User: How does a binder grip a surface where a few hydrophobic side chains lie among many negatively charged ones? My target is the glycine cleavage system H protein from Actinomycetota, and the binder is a 74-residue minibinder.

Target sequence: MNIPEDLMYSADHQWIRVEEDGVIRIGVTDYAQDALGEVVFVDLPEIDLEIEKGNMLGEVESSKSVSEISAPMSGKIIEINDDLEVYPMKINEDPYGEGWICLMRTDGSNPIDVLLDADSYRLILEG

Starting binder sequence: SVEARVREIMAGVYRLLMRNLNEEKRELEEEGDEEAIEELERYYEEIYERIKPKLREKLERRRERRLRERYLNQ

The two are predicted to dock like this:
Amino acid sequence: MNIPEDLMYSADHQWIRVEEDGVIRIGVTDYAQDALGEVVFVDLPEIDLEIEKGNMLGEVESSKSVSEISAPMSGKIIEINDDLEVYPMKINEDPYGEGWICLMRTDGSNPIDVLLDADSYRLILEG
Amino acid sequence: SVEARVREIMAGVYRLLMRNLNEEKRELEEEGDEEAIEELERYYEEIYERIKPKLREKLERRRERRLRERYLNQ
Repeated sequence: MNIPEDLMYSADHQWIRVEEDGVIRIGVTDYAQDALGEVVFVDLPEIDLEIEKGNMLGEVESSKSVSEISAPMSGKIIEINDDLEVYPMKINEDPYGEGWICLMRTDGSNPIDVLLDADSYRLILEG
Repeated sequence: SVEARVREIMAGVYRLLMRNLNEEKRELEEEGDEEAIEELERYYEEIYERIKPKLREKLERRRERRLRERYLNQ
């Protein structure tokens, strides 16, 4: 299972890349895409959606299951990866790259205070 | 248009669903279990029919947002 050291993670199997200007990039982990199986549809969030941590911002659907995408932090959706509408399998093929789902501008919370580092996330998978 | 985009995306969804269905039903076809095959076909049809209106609604909201923004910028 691939767990890049330069990302942060949620207990709900999302990865988060901290970018500039209070922006985070969000996707699902390699563990999550493997557990889902072959993705057939991604219900992306709406741009400008304001959302609180823990609430649903979208869904990933496969023939086996539907997985909710929970907001890992509070903020506003500023960008979506609409390439996933045509190529949802990018989530399976490249979860940490082309399979990114959305960008969020956070409400000022510090990611270190609410998210897991790679080592902590790995312990959840092993535990 | 919204309907043209819905048709494009749903064609891809359909292709992926049919690939999964055909792989899963291969064993059932060898056993000749027609009732199980029909049930599996209904399962995949339900996925397709669940996704289509969600996609249409989302694309309509996106179109309405763009039109509102264009109007306000006049």

Expert: It has to cover the hydrophobic groups while leaving the carboxylates either in water or paired with polar partners. Here, two binder helices lie against the target's Val40, Phe41 and Met89, while lysines and arginines reach the surrounding acids. All structures and outcomes discussed are a model's predictions, plausible but untested by experiment.

User: What happens on changing the binder's arginine 5 to glutamine?

Expert: This design is predicted to bind much worse. Arg5, in the first helix, forms a salt bridge with the target's Glu85, which neutral glutamine cannot do. The lost charge may be responsible, although the variant cannot be placed reliably on the target.

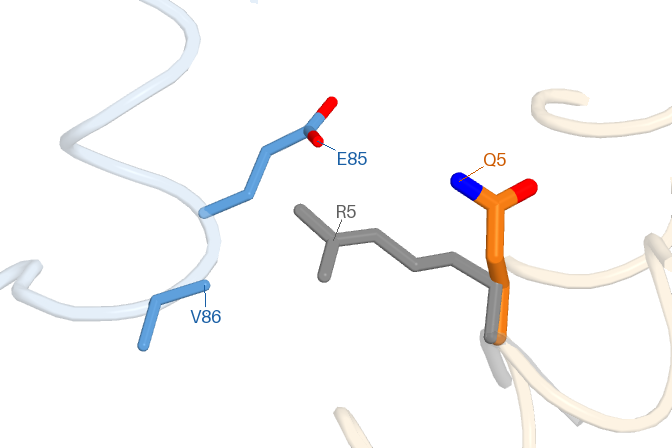
Arginine 5 to glutamine is overlaid on the earlier pose near target Glu85 and Val86, with the old side chain gray, the new one orange and target residues blue. Dashes in these pictures mark polar contacts in a single prediction; the text goes by what most predictions agree on, which may be fewer bonds.

User: And leucine 55 to methionine?

Expert: A much weaker binder is expected. Leu55, in the second helix, rests against the target's Phe41. How the variant sits is uncertain, but branched leucine may fit that ring better than flexible methionine.

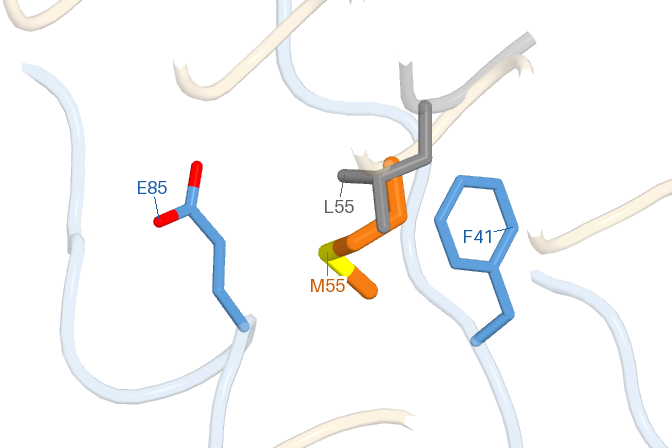
Leucine 55 to methionine is shown with target Phe41 and Glu85.

User: What about lysine 58 to isoleucine?

Expert: The replacement is expected to reduce affinity sharply. From the second helix, Lys58 pairs with the target's Asp43 and Glu46 and hydrogen-bonds to the backbone of its Leu44. Isoleucine can do neither, which may explain why no dependable binding arrangement emerges. The starting sequence remains the working design.

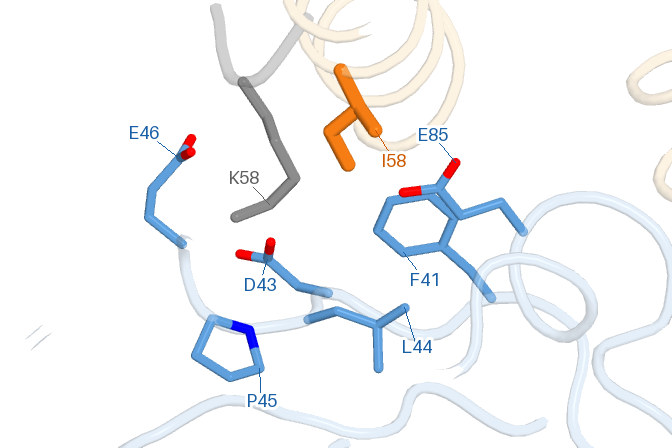
Lysine 58 to isoleucine appears among target residues including Asp43, Leu44 and Glu46.

User: How does asparagine 20 to glutamine fare?

Expert: It is expected to enhance affinity greatly. Asn20, in the first helix, hydrogen-bonds to target Glu38 and touches target Ser63. Gln20 hydrogen-bonds to both and also lies against Glu38, so the extra methylene probably lets the amide span two partners. Elsewhere, binder Lys58 gains packing against target Leu44, while binder Arg61 loses its salt bridge to target Glu46. This becomes the working design.

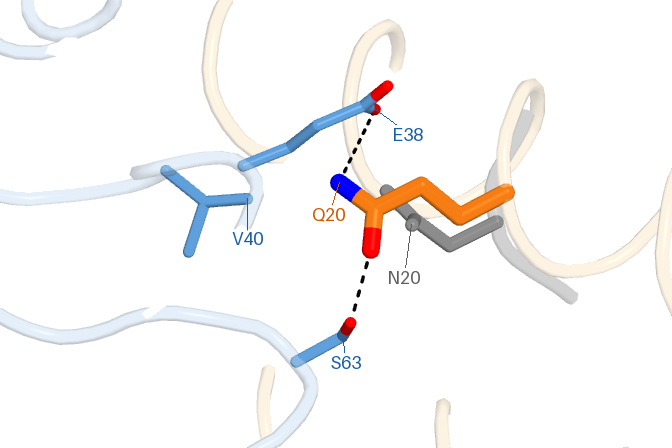
Asparagine 20 to glutamine is shown beside target Glu38, Val40 and Ser63.

User: What does glycine 12 to valine do?

Expert: The design is predicted to bind better. Gly12, in the first helix, has no lasting contact, whereas valine reaches the target's Val86 and Pro88. It likely helps by covering hydrophobic surface that glycine leaves open. The working design now carries Val12 along with Gln20.

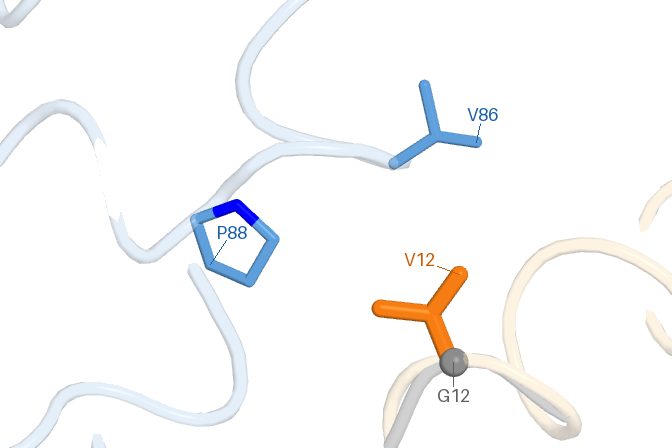
Glycine 12 to valine is drawn with target Val86 and Pro88.

User: And glutamate 8 to leucine?

Expert: This is expected to be a weaker binder than the working design, so Glu8 stays. Both side chains lean on the target's Val86 from the first helix, and the contacts do not explain the difference.

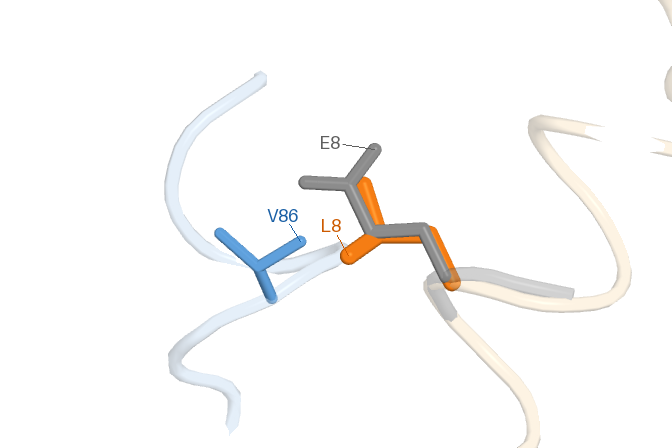
Glutamate 8 to leucine appears next to target Val86.

User: What comes of tyrosine 43 to histidine?

Expert: Predicted affinity is about the same. Either ring hydrogen-bonds from the second helix to the backbone of target Ser63, which may be why they are interchangeable. Binder Tyr44 also gains a hydrogen bond to that serine, without evident benefit. The working design keeps Tyr43.

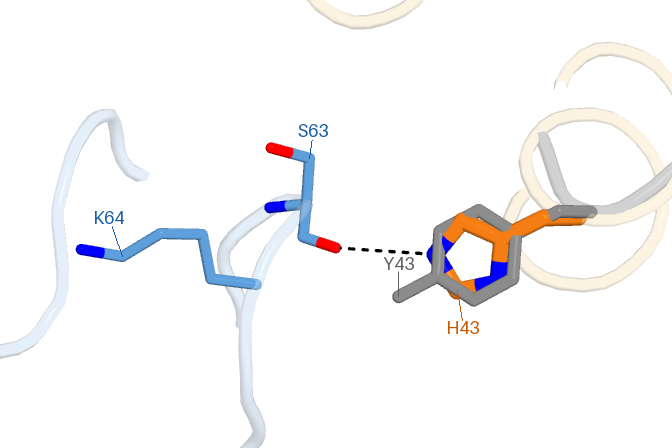
Tyrosine 43 to histidine is shown with target Ser63 and Lys64.

User: What does arginine 5 to glutamine do in the current working design?

Expert: It is expected to reduce affinity. The salt bridge to target Glu85 disappears, and Gln5 finds no steady partner. Losses in two backgrounds suggest that this charge pair matters, and Arg5 is retained.

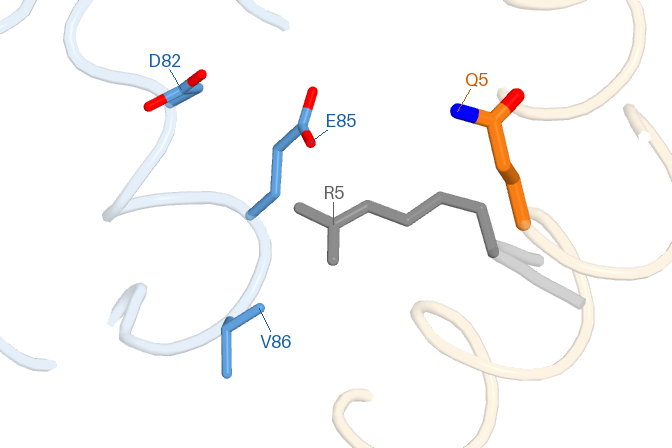
Arginine 5 to glutamine is drawn near target Asp82, Glu85 and Val86.

User: How about valine 6 to phenylalanine?

Expert: The design is predicted to bind about equally well. Neither residue makes sustained contact with the target from this first-helix position, so the larger ring apparently has nothing to add. Val6 stays.

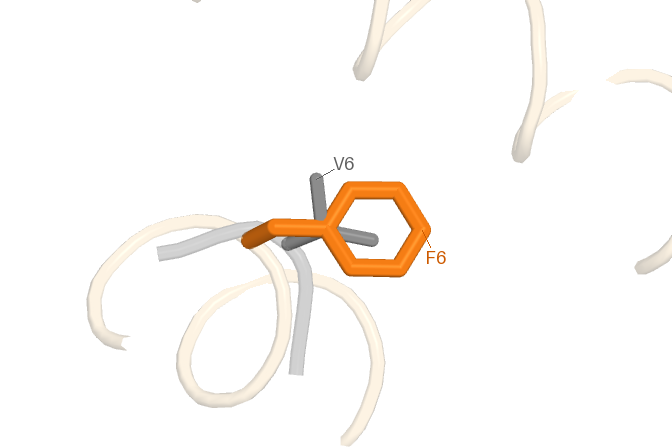
Valine 6 to phenylalanine is shown with no target residue close enough to draw.

User: And glutamine 20 to leucine?

Expert: A weaker binder is expected. Leucine still touches target Glu38, but gives up glutamine's hydrogen bonds to that residue's backbone and to target Ser63. Binder Val12 also loses contact with target Pro88. Packing alone seems a poor substitute for the amide.

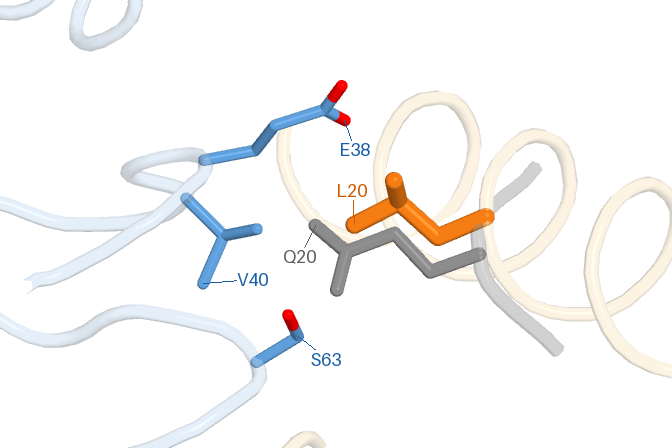
Glutamine 20 to leucine appears with target Glu38, Val40 and Ser63.

User: What about lysine 54 to serine?

Expert: This design is predicted to bind far worse. Lys54, in the second helix, bridges the target's Glu59 and Glu61. The variant has no trustworthy placement, but short, neutral serine presumably leaves those neighbouring acids without their shared positive partner.

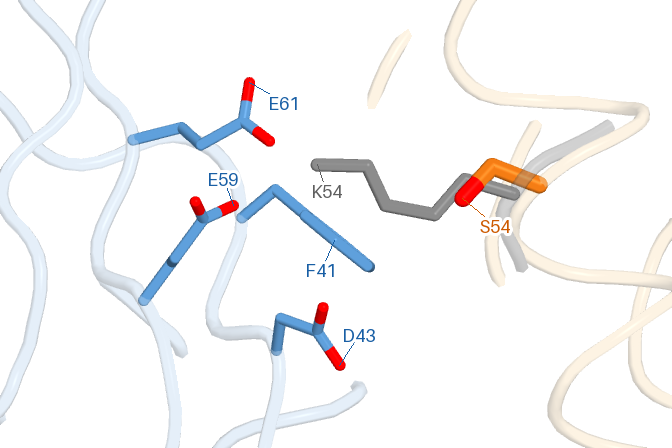
Lysine 54 to serine is overlaid on the earlier pose beside target Phe41, Asp43, Glu59 and Glu61.

User: How does glutamine 20 to tyrosine compare with the working design?

Expert: It is expected to reduce affinity. Tyrosine lies against the target's Glu38, Val40 and Ser63 but makes neither of glutamine's hydrogen bonds, and binder Arg19 loses its salt bridge to target Glu38. As with leucine, the likely lesson is that this polar spot rewards well-placed hydrogen bonds. Gln20 stays.

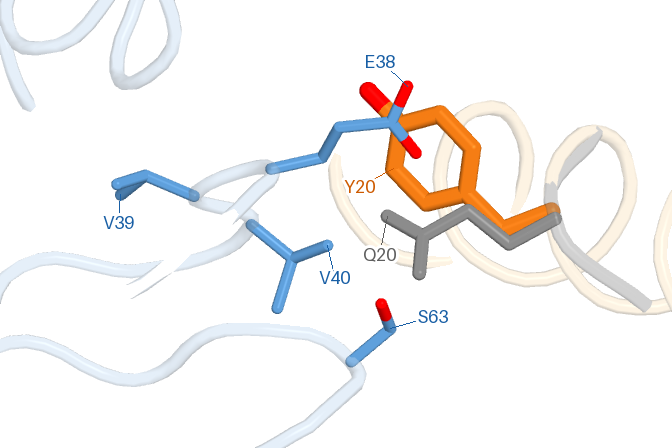
Glutamine 20 to tyrosine is drawn among target Glu38, Val39, Val40 and Ser63.

User: What happens with isoleucine 9 to histidine?

Expert: The result is expected to be a much weaker binder. Ile9, in the first helix, sits against target Glu85. Histidine does too, and binder Arg65 gains contact with target Asp48, so the contacts leave the drop unexplained.

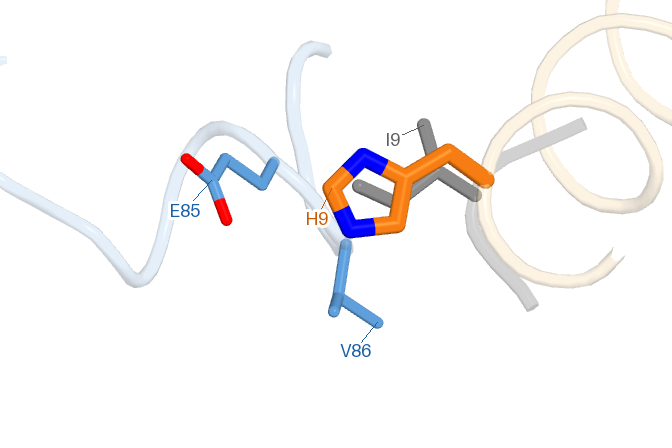
Isoleucine 9 to histidine is shown near target Glu85 and Val86.

User: And isoleucine 9 to threonine?

Expert: It is predicted to bind far worse. Threonine touches the target's Phe41 in place of its Glu85. It keeps isoleucine's branching but is smaller and more polar, suggesting that branching alone is not enough.

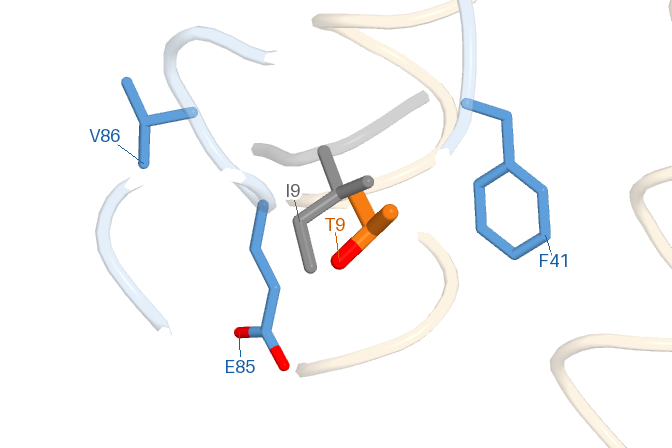
Isoleucine 9 to threonine appears with target Phe41, Glu85 and Val86.

User: What about isoleucine 9 to asparagine?

Expert: That replacement is expected to reduce affinity greatly. Asparagine only grazes target Glu85 and Val86. Binder Lys58 shifts its backbone hydrogen bond from target Leu44 to Val42 and loses its salt bridge with target Glu46, which binder Arg61 picks up. All three replacements are more polar than isoleucine, so the position may need its hydrophobic bulk and shape. Ile9 is retained.

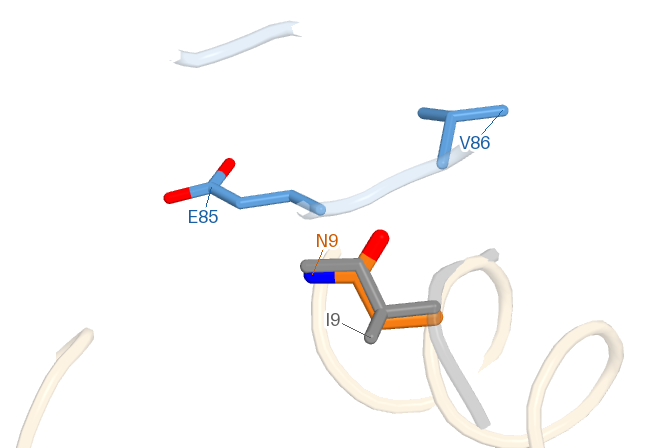
Isoleucine 9 to asparagine is drawn beside target Glu85 and Val86.

User: How does lysine 58 to arginine fare?

Expert: The design is predicted to bind worse. Arginine preserves the salt bridges to target Asp43 and Glu46, but loses both the packing and the backbone hydrogen bond at target Leu44. Binder Val12 also slips off target Pro88. Lysine's shape thus seems to matter along with its charge.

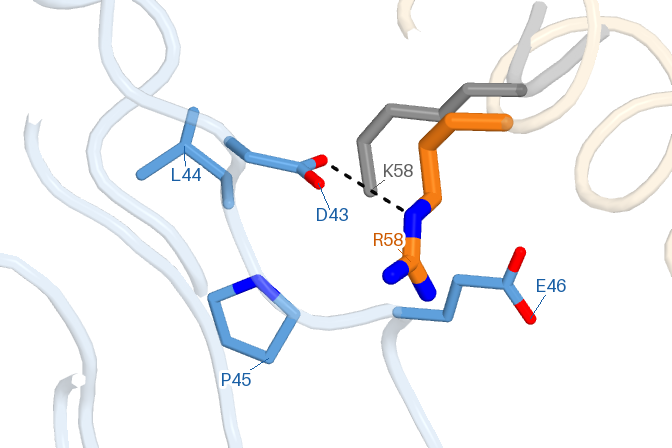
Lysine 58 to arginine is shown with target Asp43, Leu44, Pro45 and Glu46.

User: And lysine 58 to tyrosine?

Expert: A far weaker binder is expected, and its position on the target is unresolved. A bulky, neutral ring cannot reproduce lysine's salt bridges and probably fits poorly beside target Leu44. Lys58 stays.

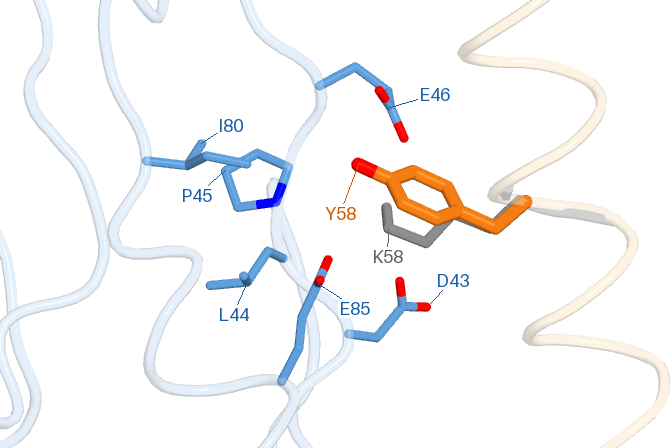
Lysine 58 to tyrosine is overlaid on the earlier pose among target residues including Asp43, Leu44 and Glu46.

User: Which design comes out best overall?

Expert: It is the one combining asparagine 20 to glutamine with glycine 12 to valine. It is predicted to bind much better than the starting design, and its interface is modelled with confidence.

Final binder sequence: SVEARVREIMAVVYRLLMRQLNEEKRELEEEGDEEAIEELERYYEEIYERIKPKLREKLERRRERRLRERYLNQ

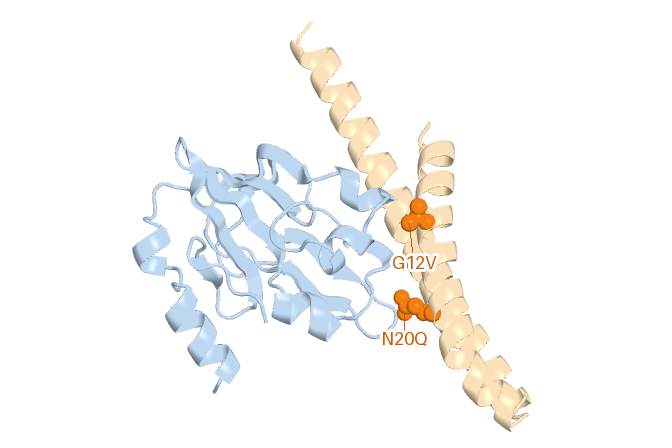
The whole final complex shows the target in pale blue and the binder in pale orange, with the changed side chains, Val12 and Gln20, as orange spheres.

User: What does this target want from a binder?

Expert: The predictions favor a hydrophobic centre bordered by positive charges. In the centre, binder Val13, Ile51 and Leu55 cover target Phe41, binder Leu16 and Leu17 meet target Val40, and a small hydrophobic residue, binder Val12, covers target Val86 and Pro88. Of these, only positions 12 and 55 are probed by replacements. Nearby, binder position 9 favors isoleucine over more polar residues.

Around the centre, the predictions favor binder Arg5 against target Glu85, binder Lys54 between target Glu59 and Glu61, and specifically lysine at binder position 58, where it reaches the target's Asp43, Glu46 and Leu44 backbone. Binder position 20 does best with glutamine, whose amide links target Glu38 and Ser63. The binder tolerates histidine at 43 and phenylalanine at 6 without gaining from either.

The predictions argue against removing those positive charges, trading the hydrogen bonds of binder Gln20 for bulk, or putting leucine at position 8. They also caution against assuming that similar residues are equivalent, since methionine at 55 and arginine at 58 are both expected to weaken binding.